The target is the condensin complex subunit 1 C-terminal domain-containing protein of Streblomastix strix, possibly a single domain of it.

Target sequence: MKECNGLDSIMTLFNANINKESKDLAAISLSHLYRGQEIKDKSHKEIIAYLKTLINDPNEQIKESAKNGLQDLAGNSINKAEIEADGFAIPK

Starting nanobody, numbered sequentially along the chain: EVQLVESGGGLVQAGGSLRLFCAASGFTVSTYAMAWLRQAPGKRREWVALILYDGLTLYADSVKDRFTISRDNAKNTVSLQMNSLKPEDTAIYFCARLWGLDVDLWGQGTQVTVSS

The two are predicted to dock like this:
Amino acid sequence: MKECNGLDSIMTLFNANINKESKDLAAISLSHLYRGQEIKDKSHKEIIAYLKTLINDPNEQIKESAKNGLQDLAGNSINKAEIEADGFAIPK
Amino acid sequence: EVQLVESGGGLVQAGGSLRLFCAASGFTVSTYAMAWLRQAPGKRREWVALILYDGLTLYADSVKDRFTISRDNAKNTVSLQMNSLKPEDTAIYFCARLWGLDVDLWGQGTQVTVSS
Repeated sequence: MKECNGLDSIMTLFNANINKESKDLAAISLSHLYRGQEIKDKSHKEIIAYLKTLINDPNEQIKESAKNGLQDLAGNSINKAEIEADGFAIPK
Repeated sequence: EVQLVESGGGLVQAGGSLRLFCAASGFTVSTYAMAWLRQAPGKRREWVALILYDGLTLYADSVKDRFTISRDNAKNTVSLQMNSLKPEDTAIYFCARLWGLDVDLWGQGTQVTVSS
């Protein structure tokens, strides 16, 4: 049985879609936590797609953290292919 | 030797405040996501707050607006400011370094007891 320390609730928070603030921070948190790792969750496509919407967010800290998150995930080739689907360019 | 050492725990009355400190050695806190977790007697361990390497923070609903996680990169420490404390906040509080959704380094824990 899985050790219950509650950290998987961050994935649940993303999926719950309660409000923009919590969803933004959950997606960014997951991208930073999984840097260079394949996200082993069926929500990985939704997380990546959501991060892409944040790279133009009017909140500067959210925008920069989302860009960093996409760069972090792109250290893994599977994530990179998902990010670059349909010609998306990973921000500088 | 990599380690985390918590301090600042103690006994406090409900409505009071307490500040916990976590000193890291052997690694730089600003290059990791760091978290505070807690475990009350007879309960599962739960995360409380985390701070990402770029400074963004996330809080559990039960402590949002009452607790503040912060980081002092010069001292290589992570802190937890706890305000408006309630008896249900009574727990052992652990500082943690995160990797994926796992804790890869735990502190020893510090006891916080909130009396009515």

All structures and binding effects described here are computed predictions, not measurements.

## Position 32

Q: Tyr32, in the binder's CDR1, only grazes the target's Arg35. Assuming the Tyr32Thr candidate were built, would it beat the starting design, our initial template, at binding?

A: Probably not; they are predicted to be about even. Threonine grazes Arg35 too, so the aromatic ring seems to add little at this edge of the interface. The template stays.

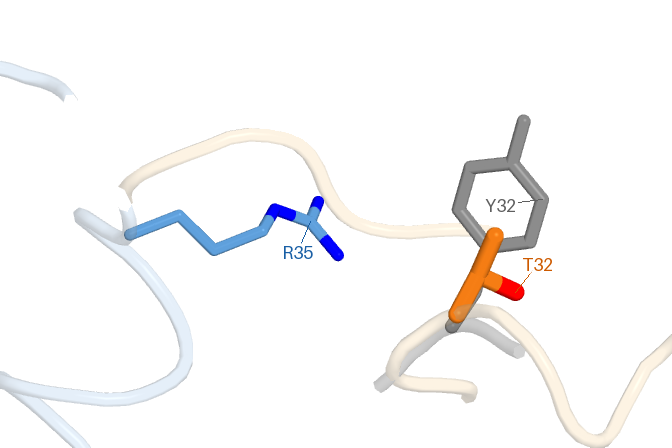
Tyr32Thr near the target's Arg35, with the old side chain gray, the new one orange and target residues blue. These views use one predicted model apiece and draw its polar contacts as dashes; only those that persist from model to model count as bonds in the text.

## Positions 53 and 100

Q: The binder's Tyr53, in CDR2, rests against the target's His32 and Asp72 and hydrogen-bonds to the latter. Its Gly100, in CDR3, bonds backbone to backbone with the target's Leu33. Is Tyr53Asn/Gly100Tyr predicted to bind worse than the template?

A: Yes, far worse, and it is dropped. No reliable binding arrangement emerges. Asparagine may be too short to do tyrosine's job, or a ring at 100 may crowd the backbone pairing; the effects cannot be separated.

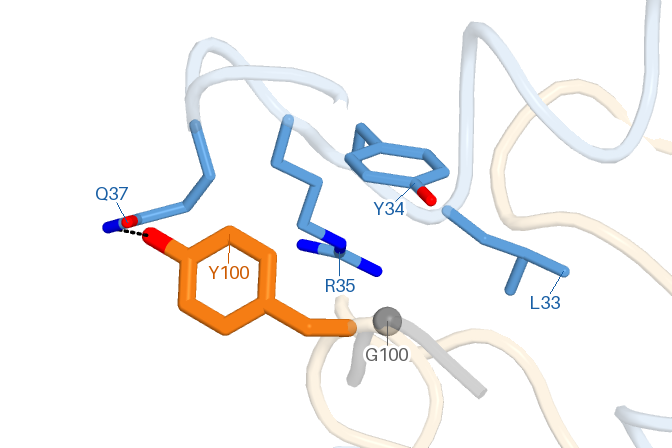
Gly100Tyr with the target's Leu33, Tyr34, Arg35 and Gln37.

## Position 52

Q: Leu52, in the binder's CDR2, lies against the target's helical residues Ile28, Ser29 and His32. If we make Leu52Phe, do we lose predicted affinity?

A: No, we gain it, and this candidate becomes the template. Phenylalanine keeps Ser29 and His32 and trades Ile28 for Leu33. The binder's Asp54 now touches and hydrogen-bonds to His32, and its Leu50 reaches the target's Leu7, although its Leu101 leaves Leu30. The broad, flat ring probably fits this helix face better.

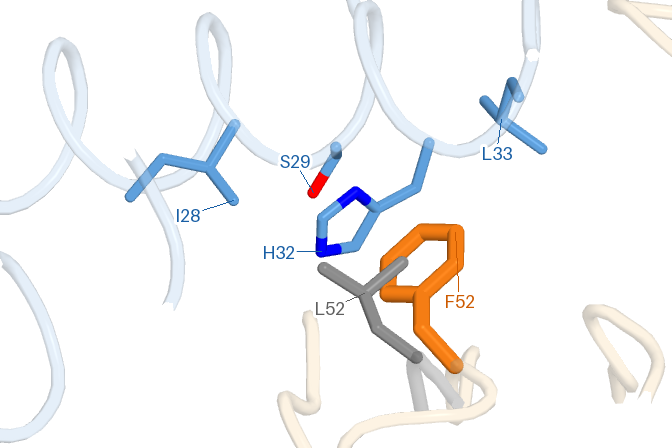
Leu52Phe with the target's Ile28, Ser29, His32 and Leu33.

## Position 31

Q: The binder's Thr31, in CDR1, hydrogen-bonds through its backbone to the target's Arg35. Would Thr31Ser be expected to outbind the template?

A: Probably not; it would fall short, so threonine stays. The backbone bond survives, and the binder's Trp99 even gains a hydrogen bond to the target's Gln37. The contacts do not explain the decline.

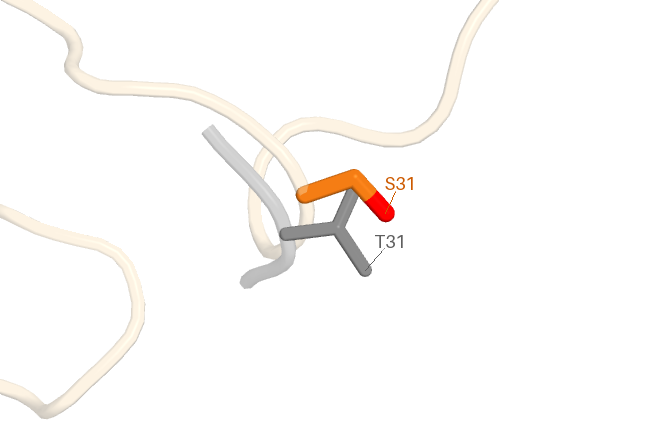
Thr31Ser, with no target residue close enough to be drawn.

## Position 50

Q: Leu50, in the binder's CDR2, meets the target's Leu7. Is the Leu50Val candidate a worse binder than the template in the predictions?

A: Yes, much worse, and the template stands. Valine has no lasting contact with the target. Although also hydrophobic, it is shorter and probably cannot reach Leu7.

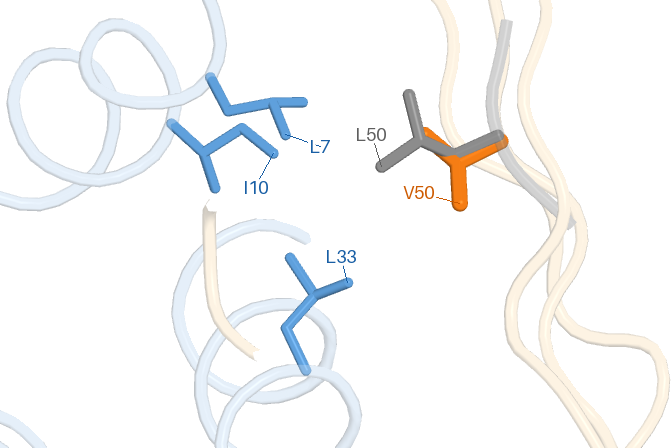
Leu50Val with the target's Leu7, Ile10 and Leu33.

## Positions 50 and 100

Q: The binder's Leu50 touches the target's Leu7, and its Gly100 pairs with the backbone of Leu33. If we make Leu50Arg/Gly100Ser, do we lose predicted affinity?

A: Yes, it falls steeply, and neither replacement is kept. The candidate has no dependable modelled complex. A charge among the target's hydrophobic side chains near position 50 is a plausible cause, but this pair does not isolate it.

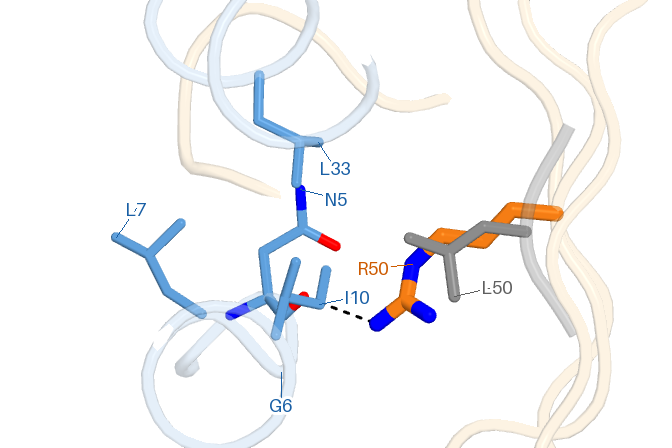
Leu50Arg with the target's Asn5, Gly6, Leu7, Ile10 and Leu33.

## Positions 52 and 100

Q: The binder's Phe52 covers the target's Ser29, His32 and Leu33, while its Gly100 bonds to the Leu33 backbone. If Phe52Trp/Gly100Val were built, would it be expected to beat the template?

A: Probably not; it would fall far short, and the template is unchanged. Its placement on the target is uncertain. Both replacements add bulk near Leu33, so either or both could cause crowding.

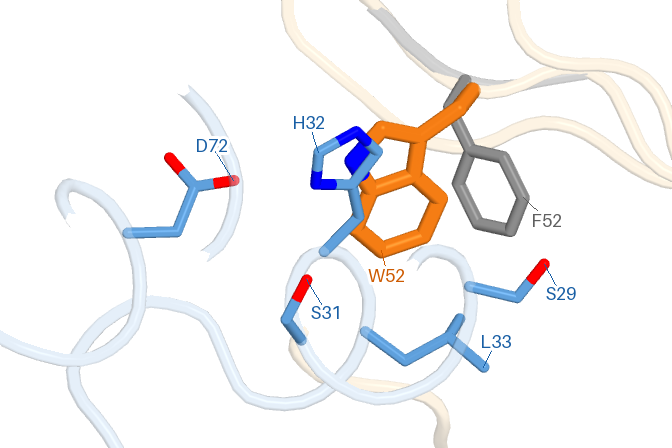
Phe52Trp, with the candidate laid onto the earlier design's pose, beside the target's Ser29, His32, Leu33 and Asp72.

## Position 53

Q: The binder's Tyr53 leans on the target's His32 and Asp72, hydrogen-bonding to the aspartate. Is Tyr53Arg modelled as a worse binder than the template?

A: Yes, by a wide margin, so tyrosine remains. Arginine forms a salt bridge with Asp72 but also presses against the target's Arg35, a like charge. It leaves His32, and the binder's Asp54 stops resting on that histidine too, while its Trp99 gains Arg35. Repulsion and lost packing probably outweigh the salt bridge.

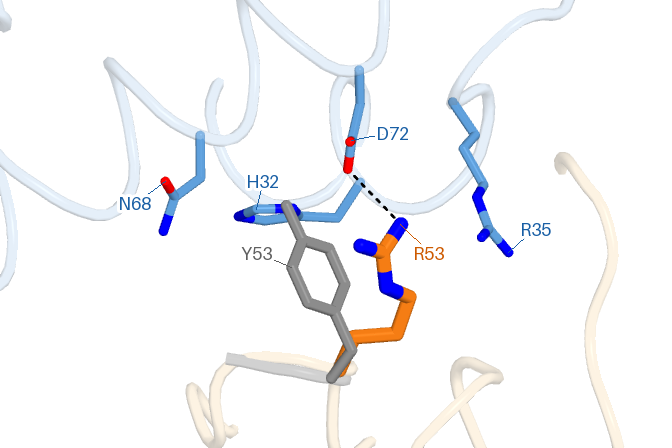
Tyr53Arg with the target's His32, Arg35, Asn68 and Asp72.

## Position 58

Q: Leu58, in the binder's CDR2, contacts the target's Ile10 and Leu25. If we make Leu58Asn, does predicted affinity suffer?

A: No, it rises, giving a new template. Asparagine gives up Ile10, keeps Leu25 and hydrogen-bonds to the target's Ser29; supplying that hydroxyl with a polar partner may explain the gain.

Contacts shift elsewhere too. The binder's Arg45 and Val103 reach the target's Asn5, and its Tyr53 reaches Arg35. Its framework Trp47 loses its backbone bond with Asn5 and its hold on Gly6.

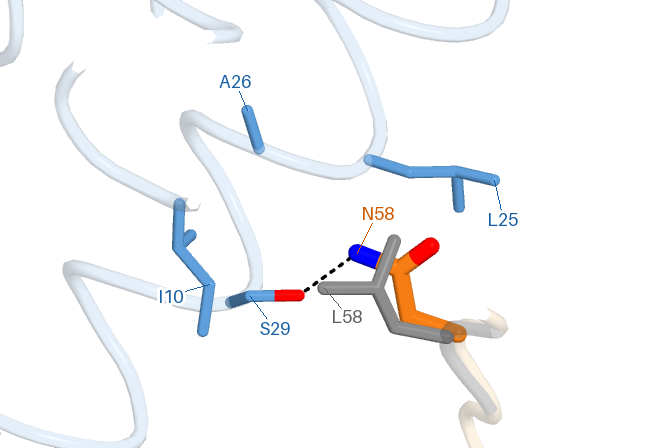
Leu58Asn with the target's Ile10, Leu25, Ala26 and Ser29.

## Position 101

Q: Leu101, in the binder's CDR3, sits against the target's Leu7 and Tyr34. Assuming Leu101Arg were built, would it bind better than the template?

A: Probably not; it is predicted to fall short and is set aside. Arginine touches Leu33 and Tyr34 and hydrogen-bonds to Gln37 and the Leu33 backbone, but abandons Leu7. The binder's Thr31 and Tyr53 also lose the target's Arg35, and its Arg45 loses Asn5. The new polar bonds apparently do not make up for these losses.

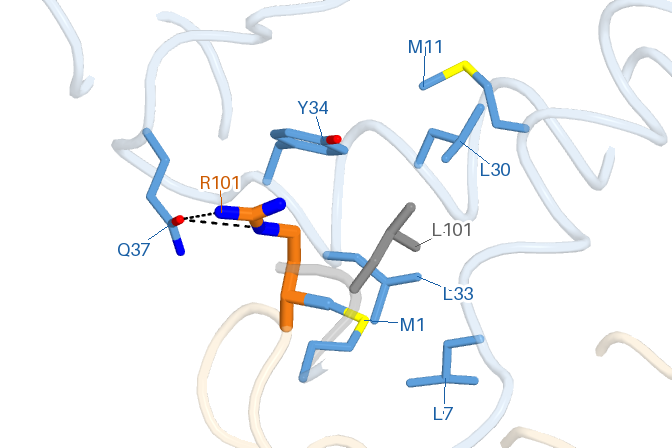
Leu101Arg with target residues including Leu7, Leu33, Tyr34 and Gln37.

## Positions 99 and 100

Q: In the binder's CDR3, Trp99 rests on the target's Gln37, and Gly100 bonds to the Leu33 backbone. Is Trp99Arg/Gly100Ser predicted to bind worse than the template?

A: No, it is better, and both replacements enter the template. Arg99 still lies against Gln37. Ser100 keeps the backbone bond, touches Tyr34 and hydrogen-bonds to Gln37. A small polar side chain seems to fit here, though the credit cannot be divided between the replacements. Serine's presence also points to Leu50Arg as the likelier problem in the earlier Leu50Arg/Gly100Ser pair.

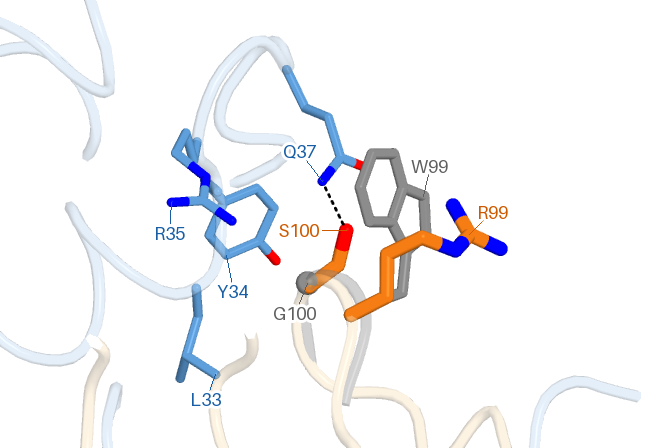
Trp99Arg/Gly100Ser with the target's Leu33, Tyr34, Arg35 and Gln37.

## Position 52 again

Q: The binder's Phe52 spans the target's Ser29, His32 and Leu33. If we make Phe52Thr, do we lose predicted affinity?

A: Yes, a great deal, so phenylalanine stays. Threonine reaches only His32. The binder's Asp54 loses its packing against His32 and its hydrogen bond to Ser65, and its Leu56 leaves the target's Gln61. The ring likely both fills space and helps seat the rest of CDR2.

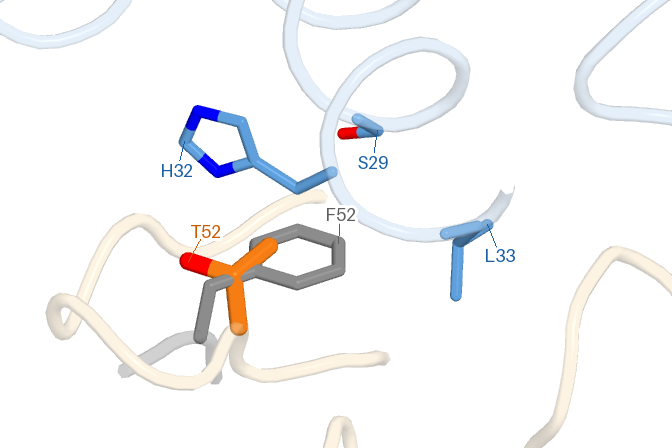
Phe52Thr with the target's Ser29, His32 and Leu33.

## Positions 52 and 58

Q: The binder's Phe52 lies over the target's Ser29, His32 and Leu33, and its Asn58 touches Leu25 and bonds to Ser29. Would Phe52Gln/Asn58Leu be expected to beat the template at binding?

A: Probably not; it would trail far behind, and the template holds. Gln52 touches His32 and Leu33 and bonds to the Ser29 backbone. Leu58 meets Ile10, Leu13 and Leu25, and the binder's Leu101 gains Ile10 and Leu30.

However, position 58 no longer bonds to Ser29, and the binder's Asp54 loses its packing against His32 and its bonds to Ser65 and Asn68. Both replacements may contribute: leucine was already the less favored residue at 58, and Phe52Thr similarly disturbed Asp54.

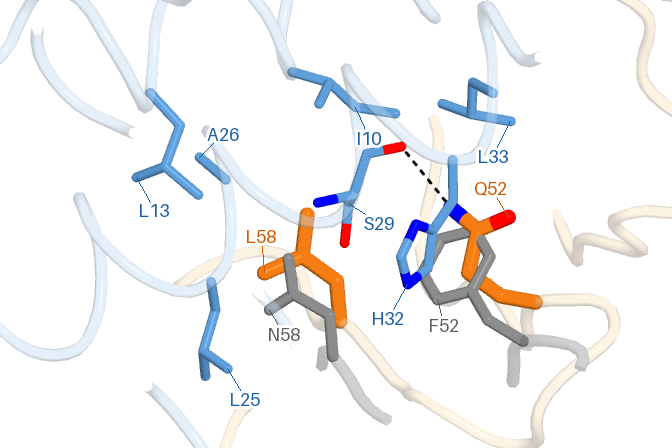
Phe52Gln/Asn58Leu with target residues including Ile10, Leu13, Leu25, Ser29, His32 and Leu33.

## Position 101 again

Q: The binder's Leu101 contacts the target's Leu7 and Tyr34. Is Leu101Ile a worse binder than the template in the predictions?

A: Yes, far worse, and leucine is retained. Isoleucine touches Leu33 and Tyr34 but, like arginine, misses Leu7. The binder's Ser100 also loses Tyr34. These isomers branch at different carbons, so shape appears to matter as well as hydrophobicity.

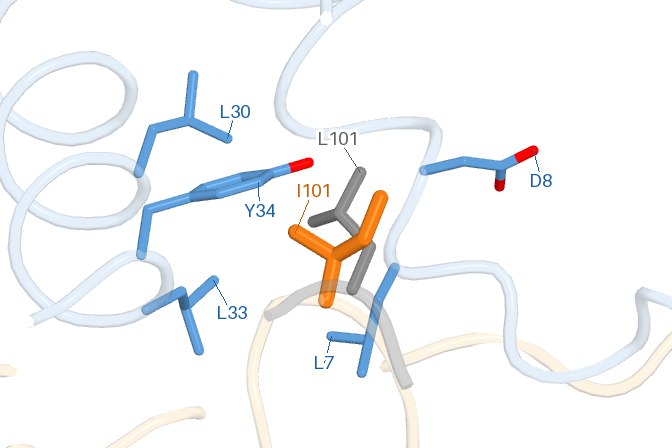
Leu101Ile with the target's Leu7, Asp8, Leu30, Leu33 and Tyr34.

## Position 99

Q: The binder's Arg99 lies along the target's Gln37. If we make Arg99Gln, do we lose predicted affinity?

A: Yes, it falls, and arginine stays. Glutamine merely brushes the target's Leu33 and Gln37. The shorter side chain probably offers Gln37 less surface than either arginine or tryptophan does.

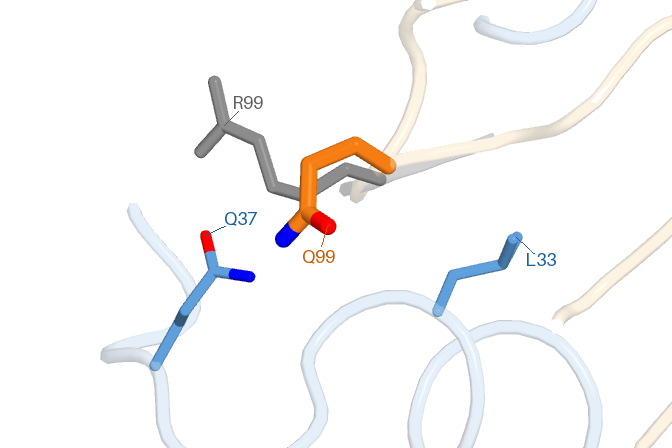
Arg99Gln with the target's Leu33 and Gln37.

## Position 99 again

Q: The binder's Arg99 still rests against the target's Gln37. Assuming Arg99Gly were built, would it be expected to outbind the template?

A: Probably not; it would fall far short and is not kept. No trustworthy bound arrangement is found. Glycine has no side chain to meet Gln37, and its flexibility may loosen CDR3 right beside the backbone bond to the target's Leu33.

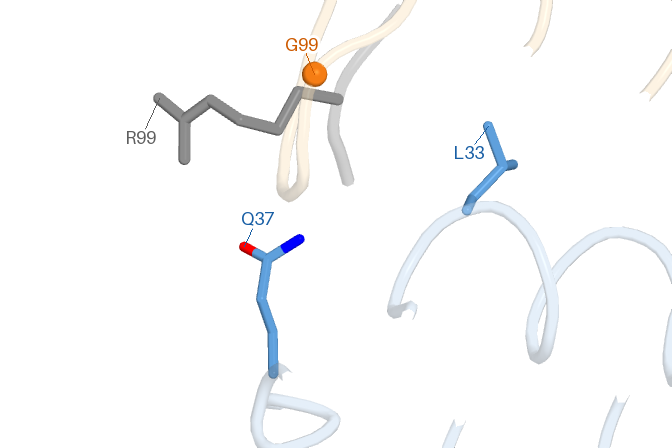
Arg99Gly, with the candidate laid onto the earlier design's pose, beside the target's Leu33 and Gln37.

## What this target wants

The best design overall is Leu52Phe/Leu58Asn/Trp99Arg/Gly100Ser. It is predicted to bind far better than the starting nanobody, with a confidently modelled interface.

Final sequence: EVQLVESGGGLVQAGGSLRLFCAASGFTVSTYAMAWLRQAPGKRREWVALIFYDGLTNYADSVKDRFTISRDNAKNTVSLQMNSLKPEDTAIYFCARLRSLDVDLWGQGTQVTVSS

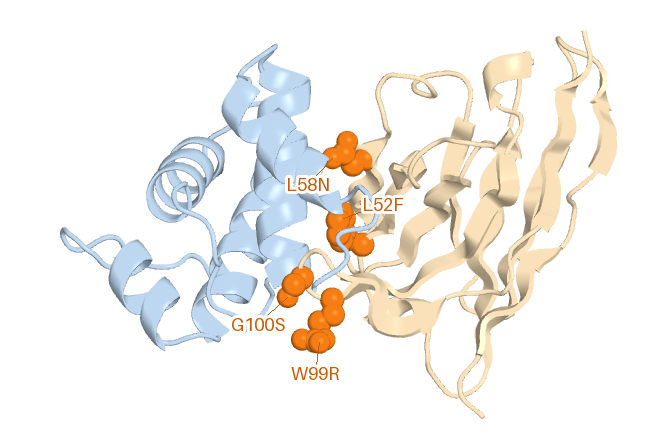
The whole final complex, with the target pale blue, the binder pale orange and side chains that differ from the start as orange spheres.

In the binder's CDR2, the predictions favor phenylalanine at 52 over the target's Ser29, His32 and Leu33, tyrosine at 53 against His32 and Asp72, and asparagine at 58 bonding to Ser29. Leucine at 50 is preferred to valine, although its Leu7 contact is not evident in the final model.

In CDR3, they favor a long side chain at 99 against the target's Gln37, with arginine there and a small serine at 100 the best pairing tried. Position 101 suits leucine, which reaches both Leu7 and Tyr34. In CDR1, threonine is preferred to serine at 31, while 32 accepts tyrosine or threonine.

Other binder residues support the modelled interface but were never varied. Asp54 bonds to the target's His32, Ser65 and Asn68, Leu56 and Leu98 provide hydrophobic packing, framework Trp47 meets Leu7, Ser9 and Ile10, and Lys64 forms a salt bridge with Glu21.

The predictions argue against shortening the side chains at 50, 52 or 99, placing a positive charge at 53 beside the target's Arg35, and putting arginine or isoleucine at 101. Arginine at 50, tryptophan at 52, and tyrosine or valine at 100 also warrant caution, though each fared poorly only alongside another replacement.